Nanobody design against a putative histone H1-like HC2 protein

Target, the putative histone H1-like HC2 from Oxalobacteraceae (possibly a single domain of it): MPSGKPTSGIKSLPDSKAKVKKAKLVRDSFTMPADEYQVLGDVKKLFLKAGLEVKKSELLRVGVALIRDLDLANLKLAVASLPPVKAGRPKKEK

Starting binder, a 119-residue nanobody: EVQLLESGGGLVQPGGSLRLSCAASGRISDGGAMAWFRQAPGKERELVSEIIRGFPAEYADSVKGRFTISRDNSKNTLYLQMNSLKPEDTAVYYCNARDLVGFRFYEYWGQGTLVTVSS

Structure prediction before any mutation:
Amino acid sequence: MPSGKPTSGIKSLPDSKAKVKKAKLVRDSFTMPADEYQVLGDVKKLFLKAGLEVKKSELLRVGVALIRDLDLANLKLAVASLPPVKAGRPKKEK
Amino acid sequence: EVQLLESGGGLVQPGGSLRLSCAASGRISDGGAMAWFRQAPGKERELVSEIIRGFPAEYADSVKGRFTISRDNSKNTLYLQMNSLKPEDTAVYYCNARDLVGFRFYEYWGQGTLVTVSS
């Protein structure tokens, strides 16, 4: 008997009445300094000590919501207040 | 508490130059914004120039090409080099700083230094 059978990935039946448009999700990846990334873990621990669980993605969405309310002058100040991140590897030419 | 003290103002003939300095007595973050404003008699205070780390320096159209803003974080000092001065540049020049520390926005003003451009 061949073992090559269709796997569990049963596709949902198409149903035009049940087609519900879902909010579009966007996926991307970013890098950041490790000590800043650690804040997400620290906050998750704080929630866990209170018996609650949150996702890192939810914490990032909170951050986005907070910056949405800043005007351009304060957005520039907030960006400038971040510690500088080295851009790539510097070349020692002289 | 941060205090800002301007210096370098004075009387100069049209076409002359002056260099303004603003010494900060307390800590302003390296990423804090520092700026020069000016107020001519009977007019509203206006932005002359602003410097913020990571962004190009900004200038009022009336001073572009003549004025240069710079900041020395090691000396906690802001500068304004003013060249090709015109009578329209006559004003009290104020140092301004804005800082973001622990989610709080702070703003500081100096007392100003008078620049008079006159024949």

The site was a mostly hydrophobic helix of the target, A73 to S81, together with the flanking loop residues L70, D71 and L82. Residues are numbered sequentially along each chain, with no antibody numbering scheme. Every structure here, and every gain, loss or tie, is a computed estimate rather than a measurement.

In the starting complex, CDR2 of the binder covered the later part of the helix. Its I52 lay against target K76 and A80, F55 lay against K76 and V79, and E58 formed a salt bridge with K76. Binder R53 hydrogen-bonded to the backbone of target A80 and L82 and touched P84. From CDR3, L100 rested on target L77 and A78, and F105 on L70, N74 and L77. A script chose the edits, all in the binder, and each mutant was built on and compared with the best design so far, called the template.

Mutant 1. Our calculations indicated that R98I disfavored complex formation with the target. In CDR3, R98 had only grazed target A73, N74 and L77, but with isoleucine there the binder could not be placed with confidence. A short, branched hydrocarbon has neither arginine's reach nor its polar tip, and either may have mattered. The starting design remained the template.

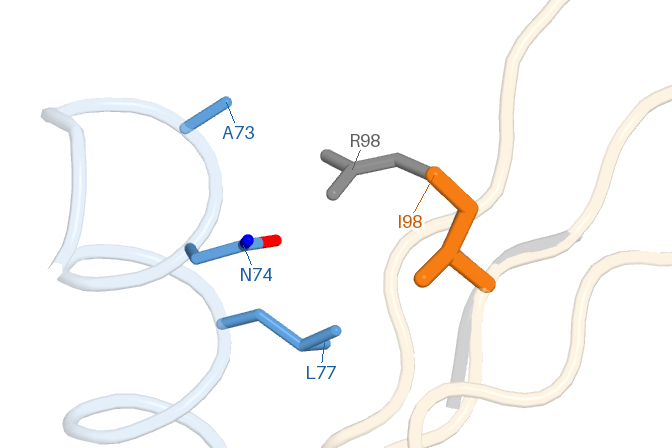
R98I near target A73, N74 and L77, with the mutant laid onto the earlier pose; in the close-ups the old side chain is gray, the new one orange and the target's residues blue. Here and below, any dashes link polar atoms that lie close in one sampled model; the discussion ignores those that don't recur across predictions.

Mutant 2. Our model estimated that D30E/G31W did not change binding. Both edits were in CDR1, where position 30 made no lasting contact with either acidic side chain. G31 had skimmed target L77, A80 and S81, whereas the large ring of W31 lay against A80 and S81. The fuller contact brought the pair no net benefit, and neither edit was kept.

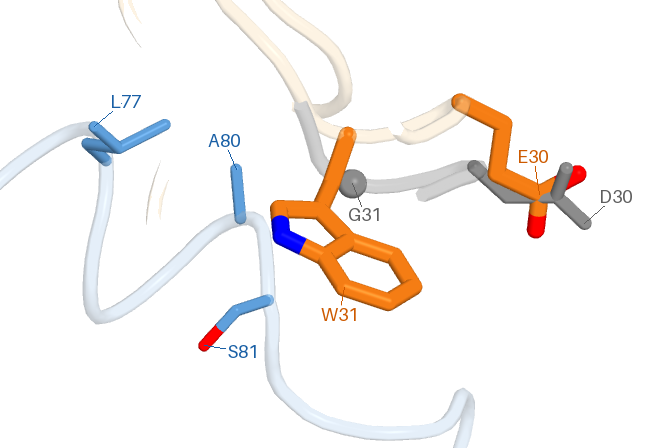
D30E/G31W, with target L77, A80 and S81.

Mutant 3. Binding after G31W/F103G was predicted to be stronger. W31 again settled against target A80 and S81, while position 103 in CDR3 had no stable contact as phenylalanine or as glycine. Elsewhere, binder R98 gained a hydrogen bond to target N74. Trading a bulky ring for flexible glycine may have let CDR3 sit differently, although this mutant alone could not separate the two edits. Both went into the new template.

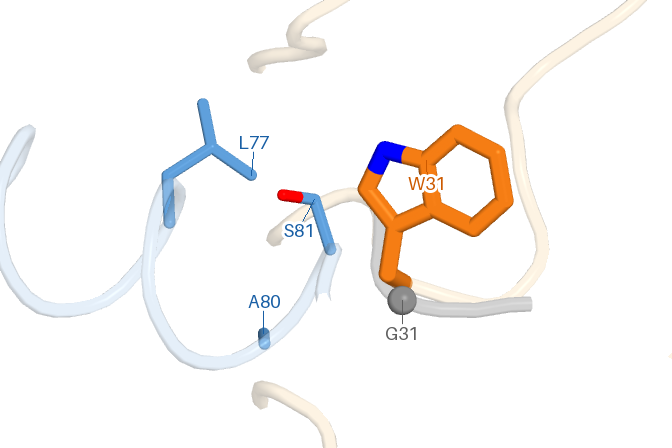
G31W, with target L77, A80 and S81.

Mutant 4. The I52V mutant was expected to bind the target about as well as the template. In CDR2, I52 had reached target K76, L77 and A80, and valine, one carbon shorter, kept only K76. The contacts with L77 and A80 from this position therefore seemed dispensable. The template was unchanged.

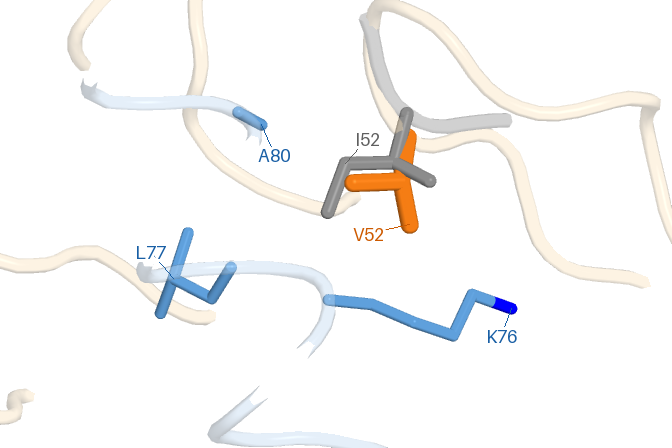
I52V, with target K76, L77 and A80.

Mutant 5. For W31R, the computed binding outlook was likely negative. Arginine kept the tryptophan's contacts with target A80 and S81 and added L82, and binder L100 picked up S81. However, binder I52 lost L77 and A80, and a salt bridge that binder E50 had made with target K76 in the template disappeared. A long, positively charged side chain at this uncharged end of the helix may have shifted the binder's seating. The edit was dropped.

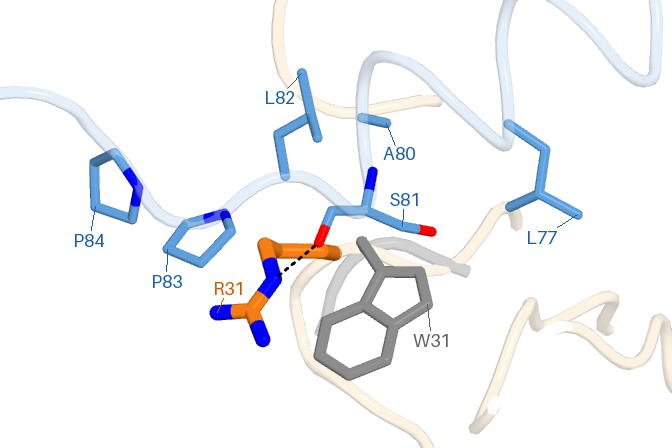
W31R, with target L77, A80 and S81 to P84.

Mutant 6. The binder bearing I52F/F55Y underperformed the template in the predictions. The original side chains had flanked target K76, with I52 also touching L77 and A80 and F55 touching V79. No reliable binding geometry emerged once both were enlarged. A ring at 52 could have crowded the helix, or the hydroxyl at 55 could have been unwelcome near a hydrophobic surface. Neither edit was kept.

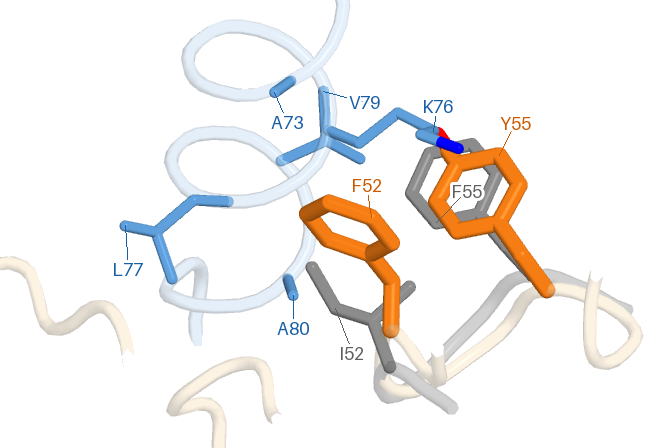
I52F/F55Y, with target A73, K76, L77, V79 and A80.

Mutant 7. Our calculations indicated that W31G was neutral toward complex formation. Restoring glycine left only faint contact with target L77, A80 and S81, and the salt bridge from binder E50 to target K76 was lost at no evident cost. This mutant differed from the starting design by F103G alone, which pointed to that edit as the main source of the gain in mutant 3. The template retained W31.

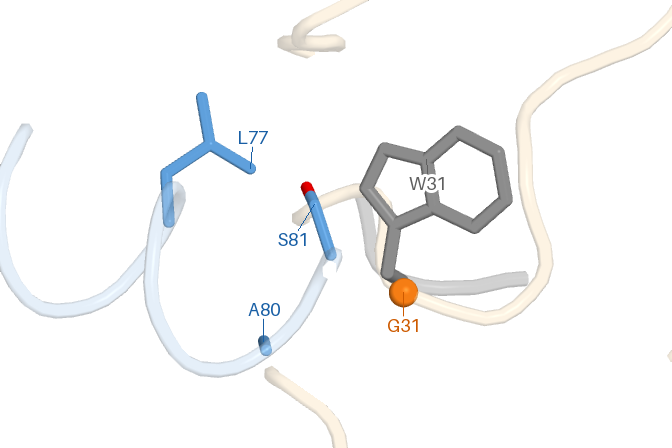
W31G, with target L77, A80 and S81.

Mutant 8. Our model estimated that F105H greatly diminished binding. F105 in CDR3 had spanned target L70, N74 and L77, and the histidine version yielded no dependable model of the complex. Histidine's ring is smaller and more polar, so it was probably a poor partner for the two leucines. F105 stayed.

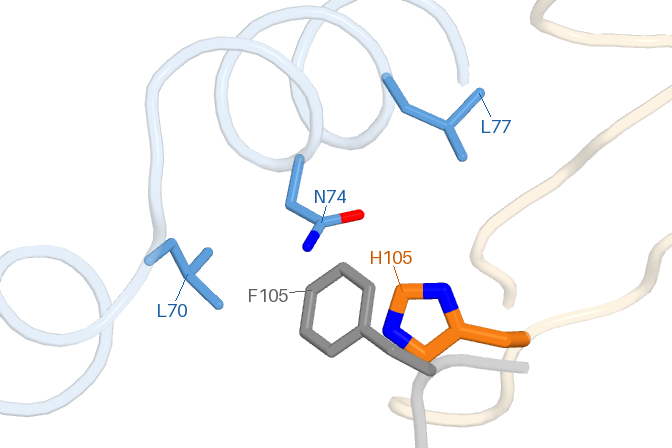
F105H, with target L70, N74 and L77.

Mutant 9. Predicted binding after A33L was stronger. In CDR1, alanine had only brushed target L77, whereas leucine reached A73 and rested against it. Binder R98 also gained contact with A73 and a salt bridge with target D71. Leucine plausibly filled a gap over the small alanine side chain and helped seat the arginine at the start of the helix. This mutant became the template.

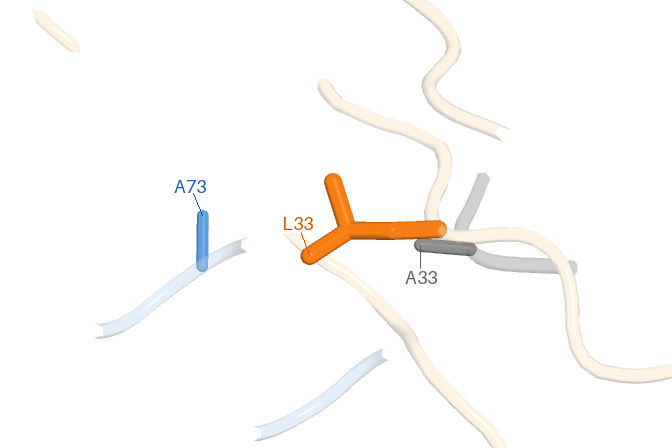
A33L, with target A73.

Mutant 10. The R98P/D99T mutant was modelled as a far worse binder than the template. R98 had by now been engaging target D71, A73 and N74, while its CDR3 neighbor D99 had only grazed L77. The mutant could not be positioned convincingly on the target. Proline cannot supply arginine's salt bridge or side-chain hydrogen bond and also constrains the backbone, making it the likelier cause, though D99T was not tested alone. Both edits were discarded.

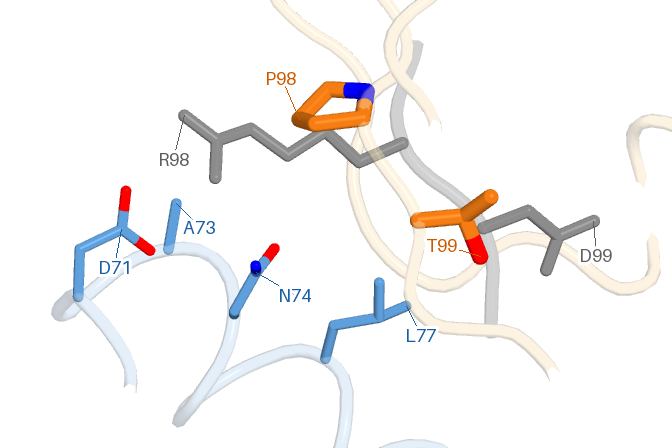
R98P/D99T laid onto the earlier pose, with target D71, A73, N74 and L77.

Mutant 11. For G32A/I52V, the predicted binding outlook was likely positive. Position 32 in CDR1 made only slight contact with target L77 before and after, and V52 again kept K76 while giving up L77 and A80. The contacts did not explain the gain. Since I52V had been neutral on an earlier template, alanine may have helped by steadying CDR1, but G32A was never tested by itself. Both edits were carried forward.

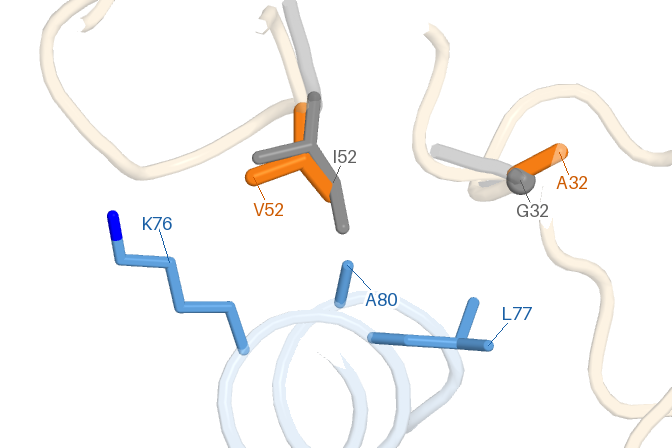
G32A/I52V, with target K76, L77 and A80.

Mutant 12. The binder bearing D99F/L100N was computed to underperform the template by a wide margin. Phenylalanine at 99 stayed as marginal to target L77 as aspartate had been, and N100 kept the leucine's contact with L77 but lost A78. Binder L33 gained L77, while R98 lost A73. A polar amide on this hydrophobic patch was a plausible cause, although replacing D99 could also have disturbed CDR3. Neither edit was kept.

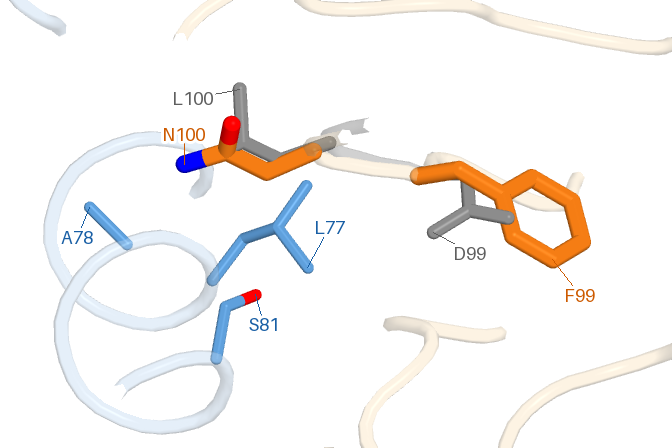
D99F/L100N, with target L77, A78 and S81.

Mutant 13. Our calculations indicated that L100I neither favored nor disfavored complex formation. Like asparagine, isoleucine touched target L77 and lost A78, but it preserved the leucine's hydrophobic character. This suggested that a nonpolar side chain against L77 mattered more than reaching A78. The template kept L100.

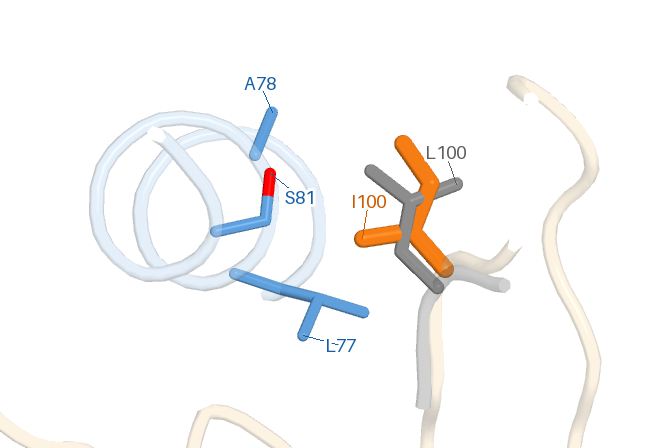
L100I, with target L77, A78 and S81.

Mutant 14. Our model estimated that S29T/L33S sharply diminished binding. Position 29 in CDR1 had no lasting target contact in either form. Serine at 33 gave up target A73 and merely skimmed L77, and binder R98 lost its interactions with D71, A73 and N74. This largely mirrored mutant 9 and fitted the idea that L33 supported R98, though S29T was not separately ruled out. The template stood.

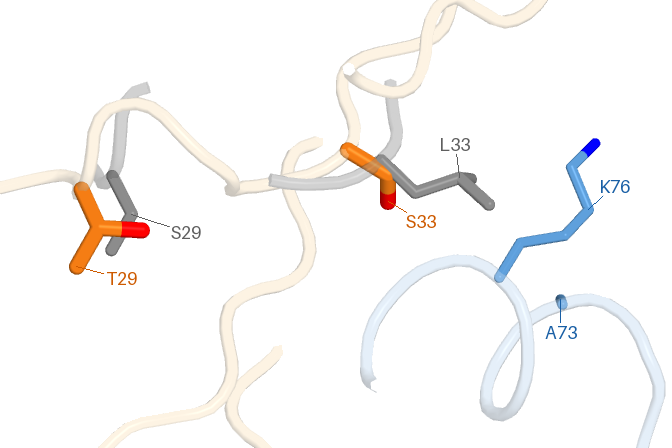
S29T/L33S, with target A73 and K76.

Mutant 15. Binding after L33M/F55Y was expected to be much weaker. Methionine kept target A73 and extended to K76, Y55 kept K76 but lost V79, and binder R98 came away from A73. The longer methionine may have displaced the arginine, or the tyrosine may have fitted poorly beside V79. F55Y had now appeared in two losing pairs, never alone. Both edits were dropped.

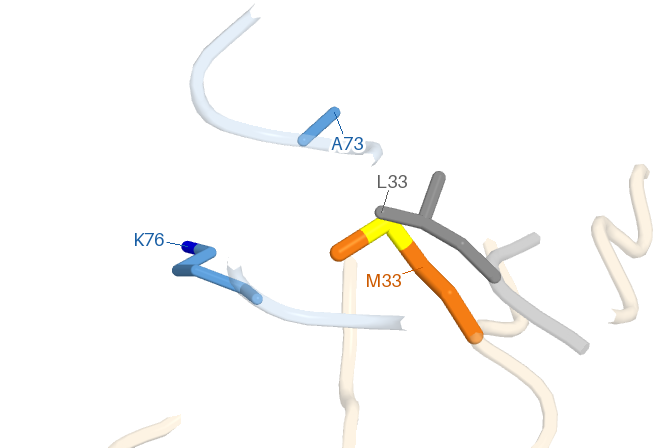
L33M, with target A73 and K76.

Mutant 16. The L33Y/F105M mutant was predicted to be a much poorer binder than the template. Y33 touched target L77 as well as A73, but M105 retained only N74, losing both L70 and L77. A flexible chain apparently could not cover the leucines as the flat ring had, and tyrosine may also have been too bulky at 33. The loss could not be assigned to one edit, and neither was kept.

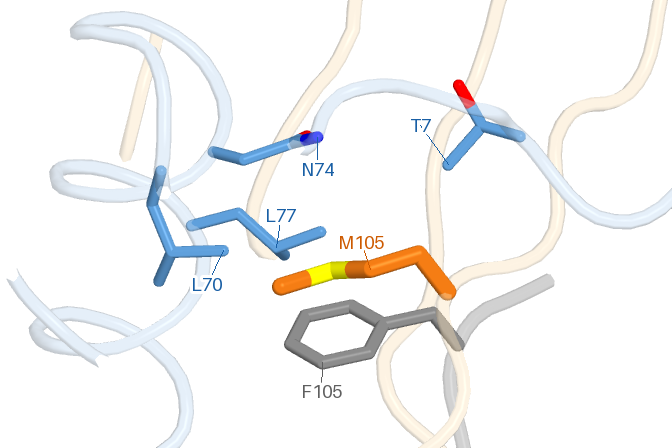
F105M, with target T7, L70, N74 and L77 and the old binder laid onto the new pose.

Mutant 17. For L33K, the modelled binding outlook was likely negative, and strongly so. Lysine touched target A73 just as leucine had, so the contacts alone did not account for the drop. Its positive charge may have been costly at a hydrophobic spot close to binder R98 and target K76, both also positive. L33 stayed.

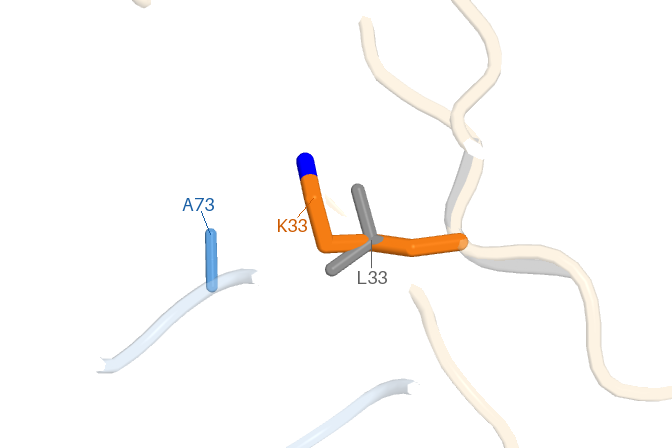
L33K, with target A73 and the old binder laid onto the new pose.

Mutant 18. The binder bearing F105H, this time on the later template, was estimated to underperform it severely. Histidine lost target L70 and only brushed N74 and L77, and binder R98 lost A73. As in mutant 8, a small polar ring appeared unable to stand in for phenylalanine, even with the intervening gains. The edit was not kept.

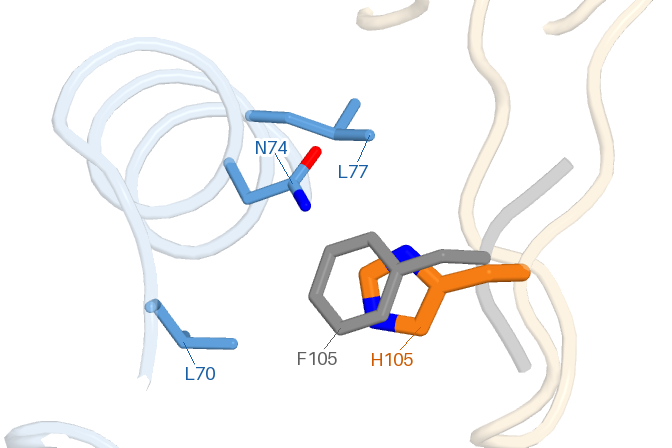
F105H, with target L70, N74 and L77.

The best design was mutant 11, which carried G31W/G32A/A33L/I52V/F103G relative to the start. It was predicted to bind far better than the starting nanobody, with moderate confidence in the modelled interface.

Final binder: EVQLLESGGGLVQPGGSLRLSCAASGRISDWALMAWFRQAPGKERELVSEIVRGFPAEYADSVKGRFTISRDNSKNTLYLQMNSLKPEDTAVYYCNARDLVGGRFYEYWGQGTLVTVSS

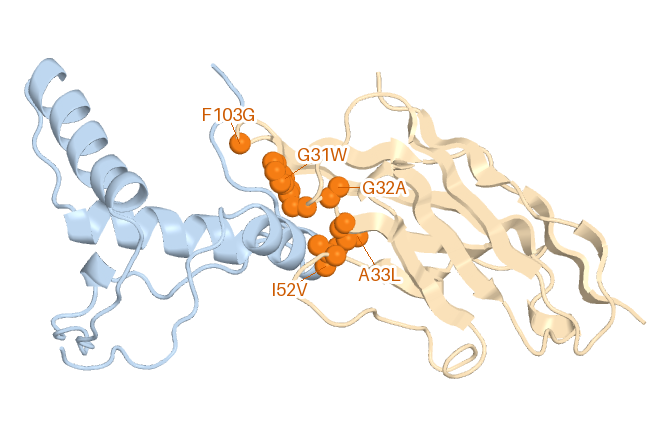
The whole final complex, with the target in pale blue, the binder in pale orange and the side chains that differ from the start as orange spheres.

The predictions favored a binder that covered the target helix with well-fitted hydrophobic side chains and met its polar residues with complementary ones. The clearest preferences were for phenylalanine at binder position 105, across target L70, N74 and L77, and leucine at 33, over A73. Arginine was favored at 98, where it formed a salt bridge with D71 and a hydrogen bond with N74. Position 100 accepted leucine or isoleucine against L77.

In the binder's CDR2, valine or isoleucine served at 52, and F55 lay against target K76 and V79. E50 and E58 paired with K76, and R53 bonded to the backbone of A80, though these three were never edited. Position 31 accepted tryptophan or glycine. Glycine at 103 and, less certainly, alanine at 32 appeared to help with little or no direct contact.

The predictions argued against histidine at binder position 105, lysine at 33, arginine at 31 and replacing R98. Serine, methionine or tyrosine at 33, aromatic rings at 52 or 99, tyrosine at 55, asparagine at 100 and methionine at 105 appeared only in losing pairs, so the case against each was less direct. Extra contact was not enough to improve predicted binding, and the favored design kept L33, R98 and F105 seated together around the start of the helix.